# A nanobody against a bacterial acyl carrier protein

The target was an acyl carrier protein from Gammaproteobacteria, one of the small proteins that carry growing acyl chains between enzymes.

Target sequence: MERQQIFNEIKSAMVTLFEVPESAITHEARLFEDLELDSIDAIDLIVHVQKVIKKKVNPEDFKSVRTIGDIEEVIYRLVNNK

Starting nanobody (VHH): QVQLVESGGGSVQAGGSLRLSCAASGNTSSVWFIGWFRQAPGKEREGVAALVVVFDKAYYADSVKGRFTVSLDNAKNTVYLQMNSLKPEDTALYYCAALTELTGYPIGSTLTYNYWGQGTQVTVSA

Predicted complex (target, then binder):
């Protein structure tokens, strides 16, 4: 998957699962502080990611995640076997 | 494979405190959640608290909010349940459980947890 496709999937999930306004979803948006998700919401997003990429993800891949851009980068790495 | 061992149970008077420990071993880096559950005689096992390990964030059942606190010692791979202001209705066999597979079921559901400890008894007398 390309980075733009990954970002579009994340944006779609944020709108659908959490009713976040599309305009608030930028690469720099912080999950907890800016988008006001809690840790359970973040886990629900990760569950969605697993379904999209059809790969099991591990907690270590996500422990440094803070922003939408961070999630995109993790997904890009996992999909491209890096 | 994750192994879990609870300890710290015992008997205490109402208003007292206990601290339970859940020592984890094996492939602990694969753990998303540690949950605390309890089962009183004749009742179904119920969720008490959960720790989202990757974000170090705890969640509690309404019946224990403000009285129970979960904490993590990463160096010891041990999760603690600090139980304050204990009531007779807190009497139960307490279990810790680990979730290593994200399946989309709620974190309070026993169906989502892959690994379980043997349990430690907590008895609170009036």

The site on the target comprised a helical stretch from Ser39 to Gln50, nearby Phe32, and the loop and short helix from Lys56 to Lys63. Both chains are numbered sequentially, with no antibody numbering scheme. All structures and changes in binding described here were computed, not measured. A script chose the replacements, and each step was made on the best design so far and compared with it.

## CDR2 and the surface around Ser39

Step 1 made F55M in CDR2, where the binder's Phe55 had rested against the target's Phe32, Ser39, Ala42 and Ile46. The mutant was predicted to bind less avidly than the starting design. Methionine kept the target's Ser39 and Ala42 and reached Phe62, but left Phe32 and Ile46. A flexible chain probably filled this hydrophobic patch less well than a flat ring.

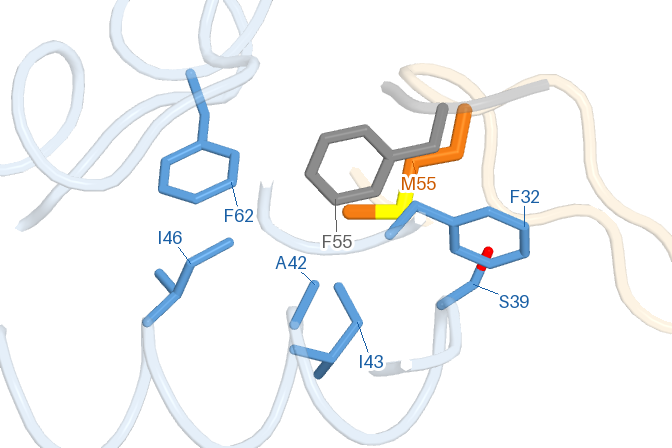
F55M beside the target's Phe32, Ser39, Ala42, Ile46 and Phe62, with the old side chain gray, the new one orange and target residues blue. Here and below, any dashes link polar atoms that lie close in one sampled model; the discussion ignores those that don't recur across predictions.

Step 2 made K57E, reversing the charge of a CDR2 residue that lay against the target's Ser39. The modelled interaction gained strength, and this became the best design so far. Glutamate lay against the same serine, so the contacts did not explain the gain, although a carboxylate can accept hydrogen bonds that lysine cannot.

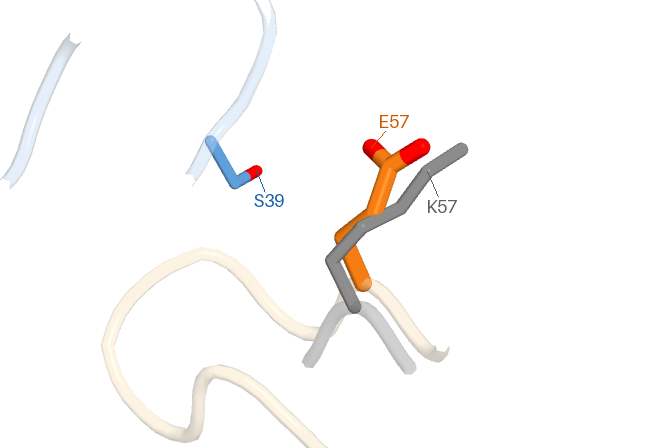
K57E beside the target's Ser39.

Step 3 combined F55Y and Y59V. The binder's Phe55 now touched the target's Ile43 as well as its earlier partners, while the binder's Tyr59 covered Ser39 and Ile40 and hydrogen-bonded to the Ser39 backbone. Per the model, the pair probably impaired recognition severely. Tyr55 lost the target's Ile43 and Ile46, Val59 retained only Ile40, and the binder's Val54 left the target's Pro59. Either a hydroxyl in a greasy patch or the missing ring at 59 could have been responsible.

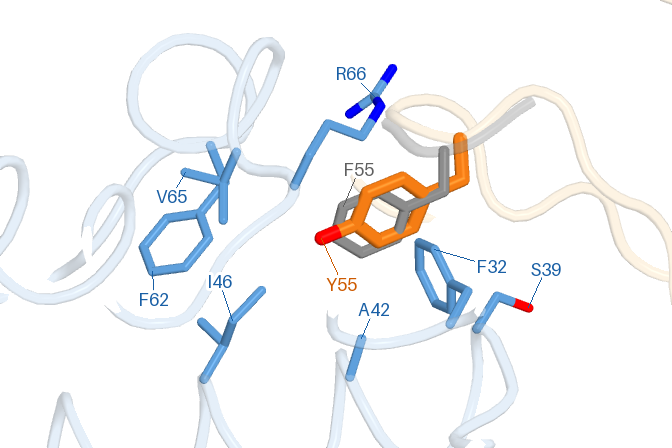
F55Y among the target's Phe32, Ser39, Ala42, Ile46 and Phe62.

Step 4 paired F55V, at the same aromatic contact, with P106Y in CDR3, where proline had grazed the target's Asp44. The pair appeared highly detrimental to predicted binding. Val55 only brushed the target's Ser39, and Tyr106 found no lasting partner. The binder's Tyr105 gained hydrogen bonds to the target's Asp44 and Ile40 backbone, plus contact with Ile43, but the binder's Phe33 lost Ile40 and its Tyr59 lost the bond to Ser39. The new contacts apparently could not compensate.

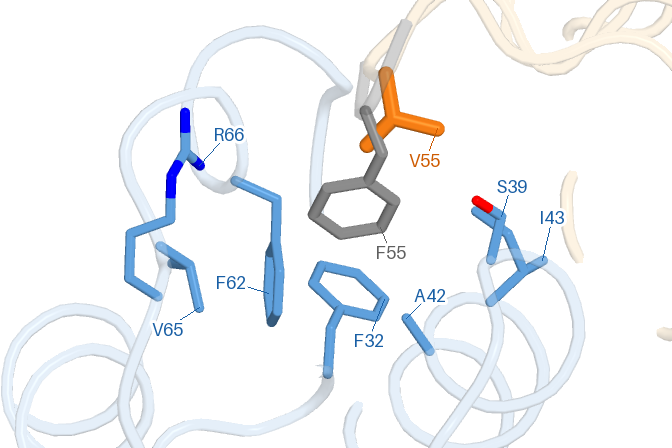
F55V with the target's Phe32, Ser39, Ala42, Ile43 and Phe62.

## CDR1 and its neighbours, from Ile40 to Phe62

Step 5 made S30L in CDR1, where serine had only skimmed the target's Pro59. The mutant was expected to bind about as well as the best design so far, and was not kept. Leucine settled against the target's Asn58, while the salt bridge from the binder's Glu101 to the target's Lys56 disappeared. The changes may have offset each other, or both may have mattered little.

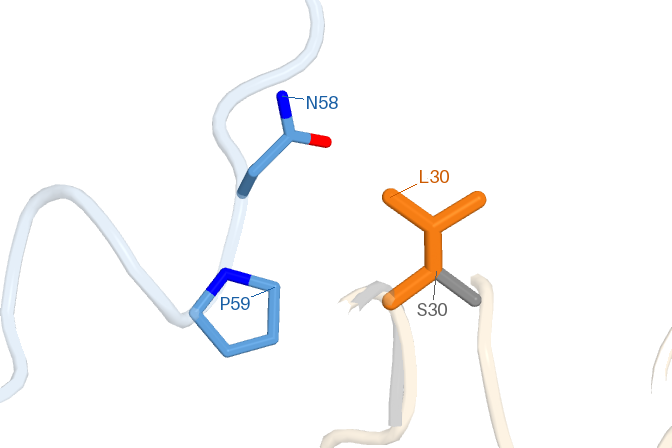
S30L near the target's Asn58 and Pro59.

Step 6 made S30A, F55L and E57S, replacing the binder's light touch on Pro59, its ring in the Phe32 patch and its glutamate against Ser39. The computed interaction lost strength. Ala30 still skimmed the target's Pro59, and Ser57 hydrogen-bonded to Ser39. Leu55 met the target's Phe32, Ser39 and Phe62 but gave up Ala42, Ile43 and Ile46. The binder's Ser29, Phe33 and Val52 also lost contacts. Poorer filling by leucine was a plausible cause, though it was not isolated here.

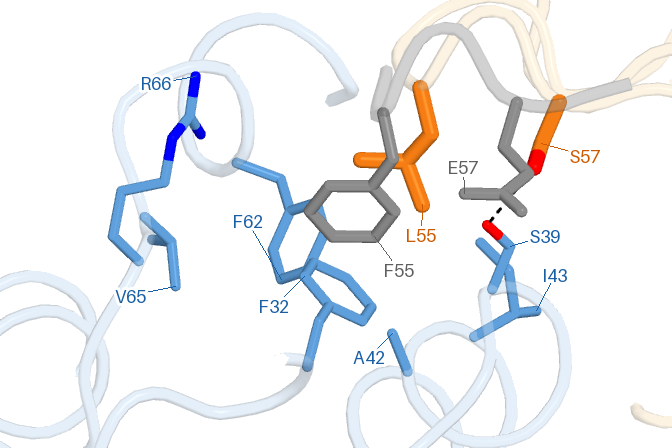
F55L and E57S with the target's Phe32, Ser39, Ala42, Ile43 and Phe62.

Step 7 made W32K. The binder's Trp32 had spanned the target's Ile43, Ile46, Val57, Asn58, Pro59 and Phe62. Per the model, the replacement probably impaired recognition severely. The complex could no longer be placed with confidence, so no new contacts could be read. A narrow, charged chain was presumably a poor substitute for an indole on this largely nonpolar surface.

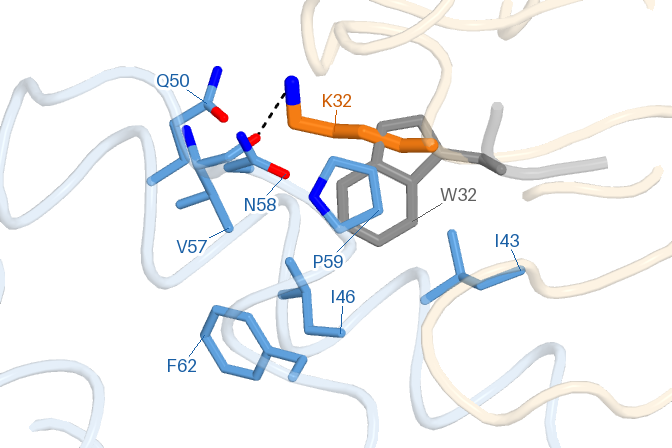
W32K with the target's Ile43, Ile46, Val57, Asn58, Pro59 and Phe62.

Step 8 made W32R, E57S and P106G, changing that same tryptophan, the glutamate against the target's Ser39 and the proline near its Asp44. The combination appeared highly detrimental to predicted binding. Again no reliable arrangement emerged. Losing the indole could have sufficed, as in step 7, although the other replacements may have contributed.

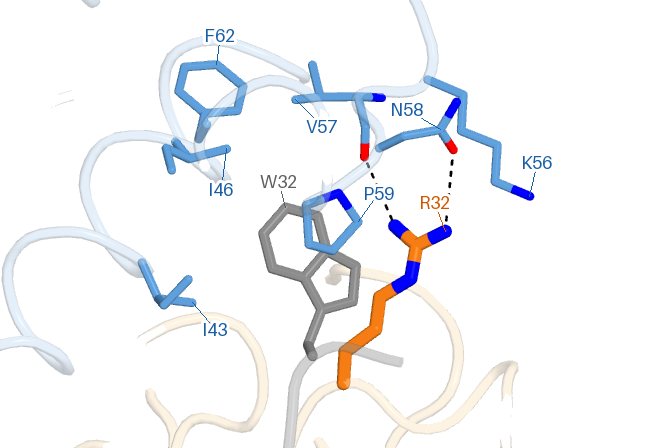
W32R with the target's Ile43, Ile46, Lys56, Val57, Pro59 and Phe62.

## The CDR2 and CDR3 faces of the Ser39–Gln50 helix

Step 9 made F55I alone, replacing the ring that lay among the target's Phe32, Ser39, Ala42, Ile43 and Ile46. The mutant was predicted to bind far less avidly than the best design so far. Isoleucine reached only Ser39. The binder's Phe33 also left the target's Ile40, and both its Glu57 contact and its Tyr59 hydrogen bond with Ser39 vanished. Hydrophobicity alone seemed insufficient, with the branched chain lacking the ring's reach.

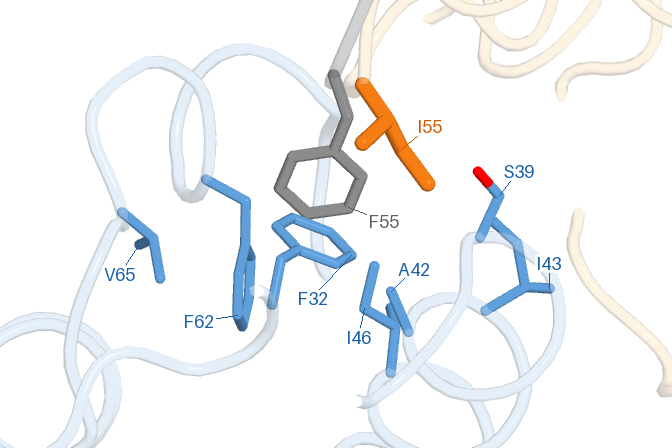
F55I among the target's Phe32, Ser39, Ala42, Ile43 and Ile46.

Step 10 combined F33Y and T100E. The binder's Phe33 had leaned on the target's Ile40 and Ile43, and its Thr100 had grazed Lys56. The modelled interaction lost strength. Tyr33 only brushed Ile43, Glu100 found no stable partner, and the binder's Glu101 lost its salt bridge. The binder's Tyr59, Tyr105 and Pro106 gained contacts with the target's Ile40. Since that salt bridge had also gone in step 5 without net cost, the cause remained unclear.

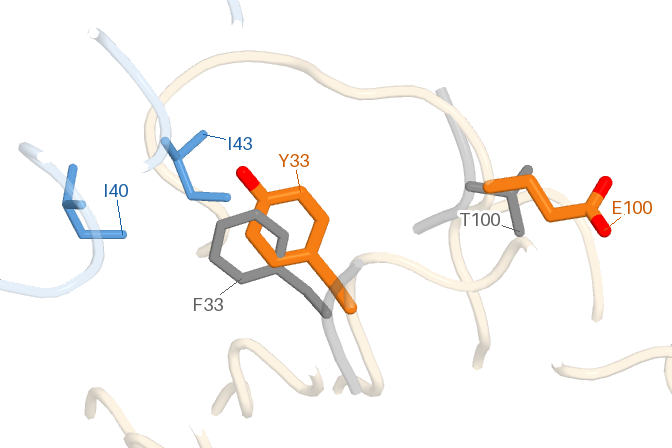
F33Y and T100E, with the target's Ile40 and Ile43.

Step 11 made I34Y and G108F. The binder's Ile34 had no lasting target contact, and its Gly108 only skimmed the target's Ile40. Per the model, the pair probably enhanced recognition, and both were carried forward. Neither new ring touched the target consistently, and the binder's Ser29, Phe33 and Leu102 lost the target's Glu60, Ile40 and Ile43, respectively. The contacts did not account for the gain; better support of the loops from within the nanobody was one possibility.

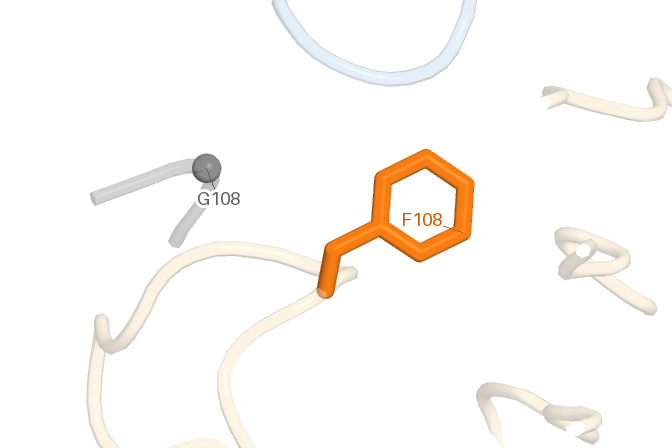
G108F, with the old binder laid onto the new pose and no target residue close enough to be drawn.

Step 12 made W32M, F55W and I107V. The binder's Trp32 and Phe55 had covered neighbouring surfaces that shared the target's Ile43 and Ile46, and its Ile107 had touched Ile40. The combination appeared highly detrimental to predicted binding. No dependable model of the complex resulted. Removing Trp32 fitted the earlier pattern, so the effect of a larger ring at 55 could not be judged separately.

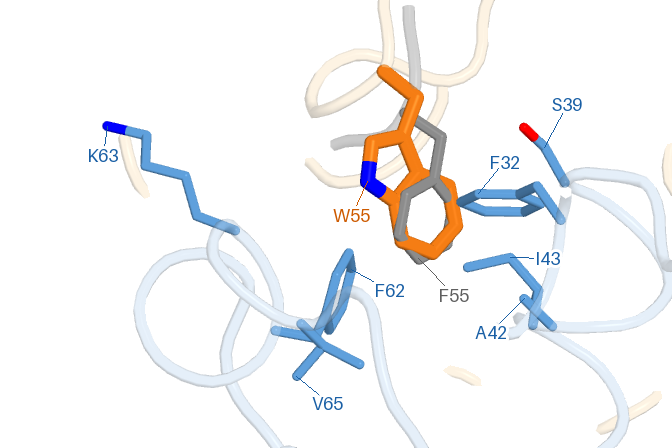
F55W with the target's Phe32, Ser39, Ala42, Ile43 and Phe62.

Step 13 made L102F in CDR3. Leucine had sat against the target's Ile46 and Val47, with its backbone hydrogen-bonded to Gln50. The mutant was expected to bind far less avidly than the best design so far. Phenylalanine lay instead along the target's Ile40, Ile43, Asp44 and Val47, without that bond. The binder's Trp32 lost Ile46 and Phe62, and its Phe55 lost Ile46. The bulkier ring probably unsettled the central packing despite touching more of the helix itself.

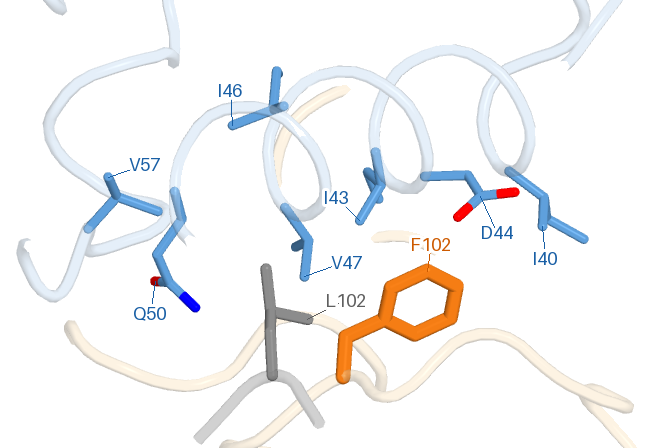
L102F with the target's Ile40, Ile43, Asp44, Ile46, Val47 and Gln50.

Step 14 made Y59F. The binder's Tyr59 had covered the target's Ser39 and Ile40 and now hydrogen-bonded to the backbone of both. The predicted interaction kept about the same strength, and the replacement was not retained. Phenylalanine lost the bonds but still covered both residues and added the target's Asp38, while the binder's Phe55 left Ile43. The ring seemed to matter more than its hydroxyl.

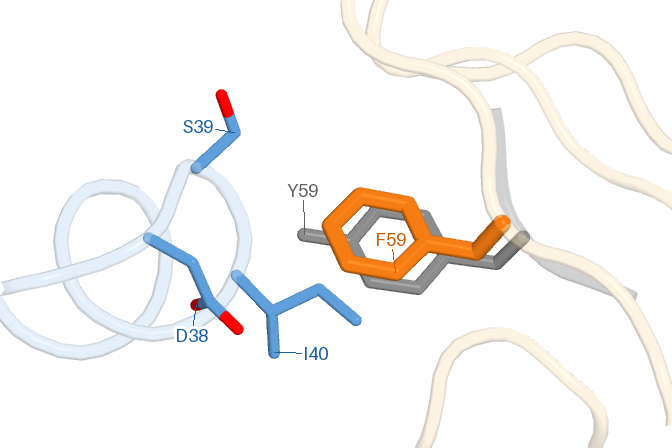
Y59F beside the target's Asp38, Ser39 and Ile40.

Step 15 made F55L alone, at the ring contacting the target's Phe32, Ser39, Ala42, Ile43 and Ile46. Per the model, it probably impaired recognition severely. Leucine held only Phe32 and Ser39. The binder's Val52 left the target's Ser39, its Glu101 left Lys56, and its Leu102 lost the bond to Gln50. Like methionine and isoleucine, leucine missed Ile46, suggesting that the ring's length and flat shape helped seat the whole interface.

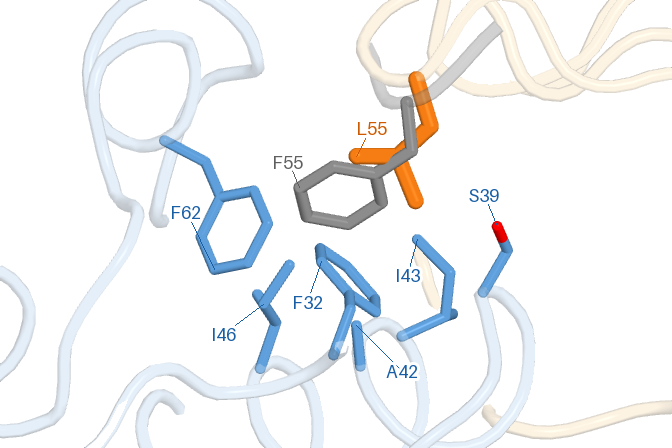
F55L among the target's Phe32, Ser39, Ala42, Ile43 and Ile46.

## The rim at Asn58 and the contacts along the helix

Step 16 combined S30L, F33Q and V53A. The binder's Ser30 had skimmed the target's Pro59, its Phe33 had leaned on Ile43, and its Val53 had no regular partner on the target. The combination appeared beneficial to predicted binding and became the best design so far. Leu30 met the target's Asn58, Gln33 only brushed Ile43, Ala53 stayed out of contact, and the binder's Phe55 left Ile43. S30L alone had been neutral on an earlier background, so no single replacement could be credited.

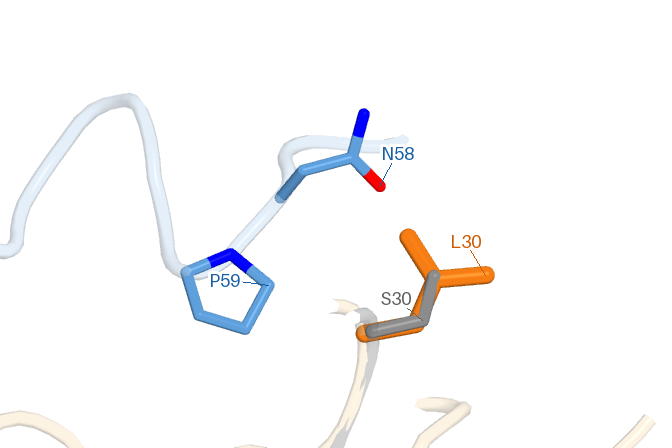
S30L beside the target's Asn58 and Pro59.

Step 17 made L30Y, Y59F and I107V. The binder's Leu30 had touched the target's Asn58, its Tyr59 had covered and hydrogen-bonded to Ser39 and Ile40, and its Ile107 had touched Ile40. The mutant was predicted to bind about as well as the best design so far, which stayed unchanged. Tyr30 kept Asn58, Val107 kept Ile40, and Phe59 again covered Asp38, Ser39 and Ile40 without the bonds. Preserved packing probably explained the tolerance.

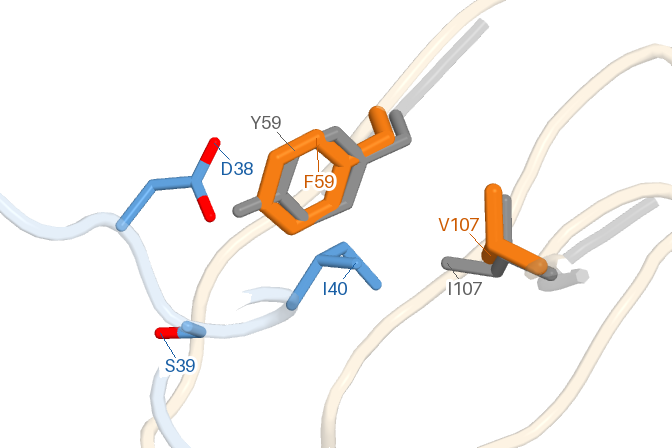
Y59F and I107V with the target's Asp38, Ser39 and Ile40.

Step 18 paired L30N and L102P, replacing the binder's leucines against the target's Asn58 and against its Ile46 and Val47. The computed interaction lost strength. Asn30 only grazed Asn58 and Pro59, and Pro102 only grazed Ile43, Val47 and Gln50. The binder's Phe55 lost Ile46, and its Tyr59 lost the bond to Ile40. Proline, short and restrictive to the backbone, was the likelier cause, since position 30 had tolerated varied side chains.

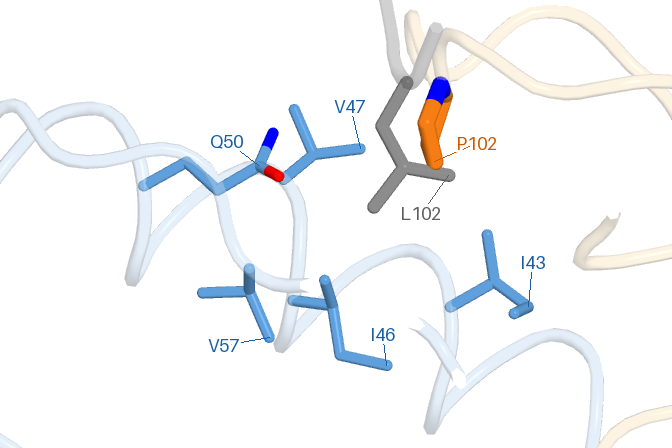
L102P with the target's Ile43, Ile46, Val47 and Gln50.

Step 19 made Y59L, T100R and L102P. The binder's Tyr59 had engaged the target's Ser39 and Ile40, its Thr100 had skimmed Lys56, and its Leu102 had rested on Ile46 and Val47. Per the model, the combination probably impaired recognition severely. Leu59 retained only Ile40, Arg100 had no stable partner, and Pro102 touched the helix only lightly. Thinner packing at both ends of the helix was a likely reason, though the shares could not be separated.

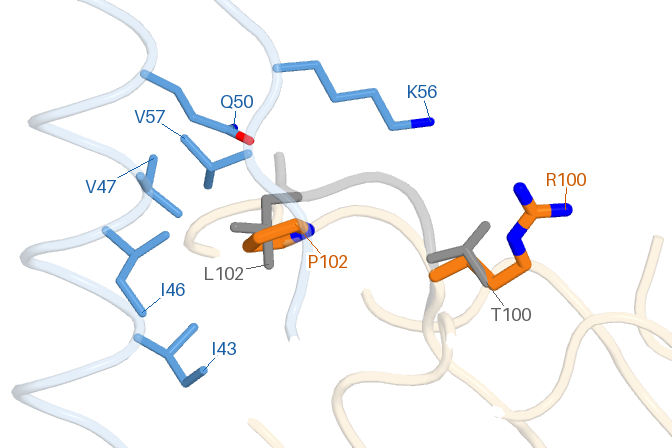
L102P and T100R with the target's Ile43, Ile46, Val47, Gln50 and Lys56.

## The whole interface

The best design overall came from step 16 and carried S30L, F33Q, I34Y, V53A, K57E and G108F. It was predicted to bind far better than the starting nanobody, with a confidently modelled interface.

Final sequence: QVQLVESGGGSVQAGGSLRLSCAASGNTSLVWQYGWFRQAPGKEREGVAALVAVFDEAYYADSVKGRFTVSLDNAKNTVYLQMNSLKPEDTALYYCAALTELTGYPIFSTLTYNYWGQGTQVTVSA

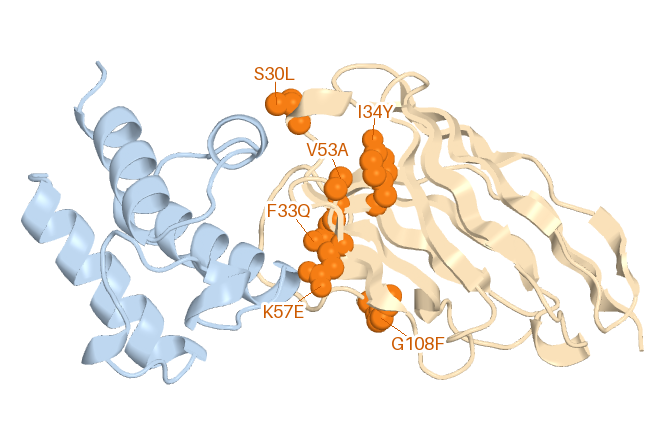
The final complex, with the target pale blue, the binder pale orange and side chains that differ from the start shown as orange spheres.

The predictions favored a hydrophobic core built on residues present from the start. The binder's Trp32 spread from the target's Ile43 and Ile46 to Phe62, its Phe55 covered Phe32, Ser39, Ala42 and Ile46, and its Leu102 lay on Ile46 and Val47. All converged on Ile46, and every variant that changed one of them was predicted to bind less well. Its Val52 and Val54 flanked this core and were never varied.

Around the target's Ser39 and Ile40, the predictions favored glutamate over lysine at binder position 57; in the final model it hydrogen-bonded to the serine's side chain and backbone. They also favored a ring at 59, either tyrosine or phenylalanine, and tolerated isoleucine or valine at 107. Position 30 was permissive. Tyr34 with Phe108, and Leu30 with Gln33 and Ala53, were favored only as groups, for reasons the contacts left open.

The predictions argued against a positive charge in place of Trp32, aliphatic substitutes for Phe55, phenylalanine at 102 and, less certainly, proline at 102 or aliphatic residues at 59. They favored keeping the fit around the target's Ile46 over adding contacts elsewhere.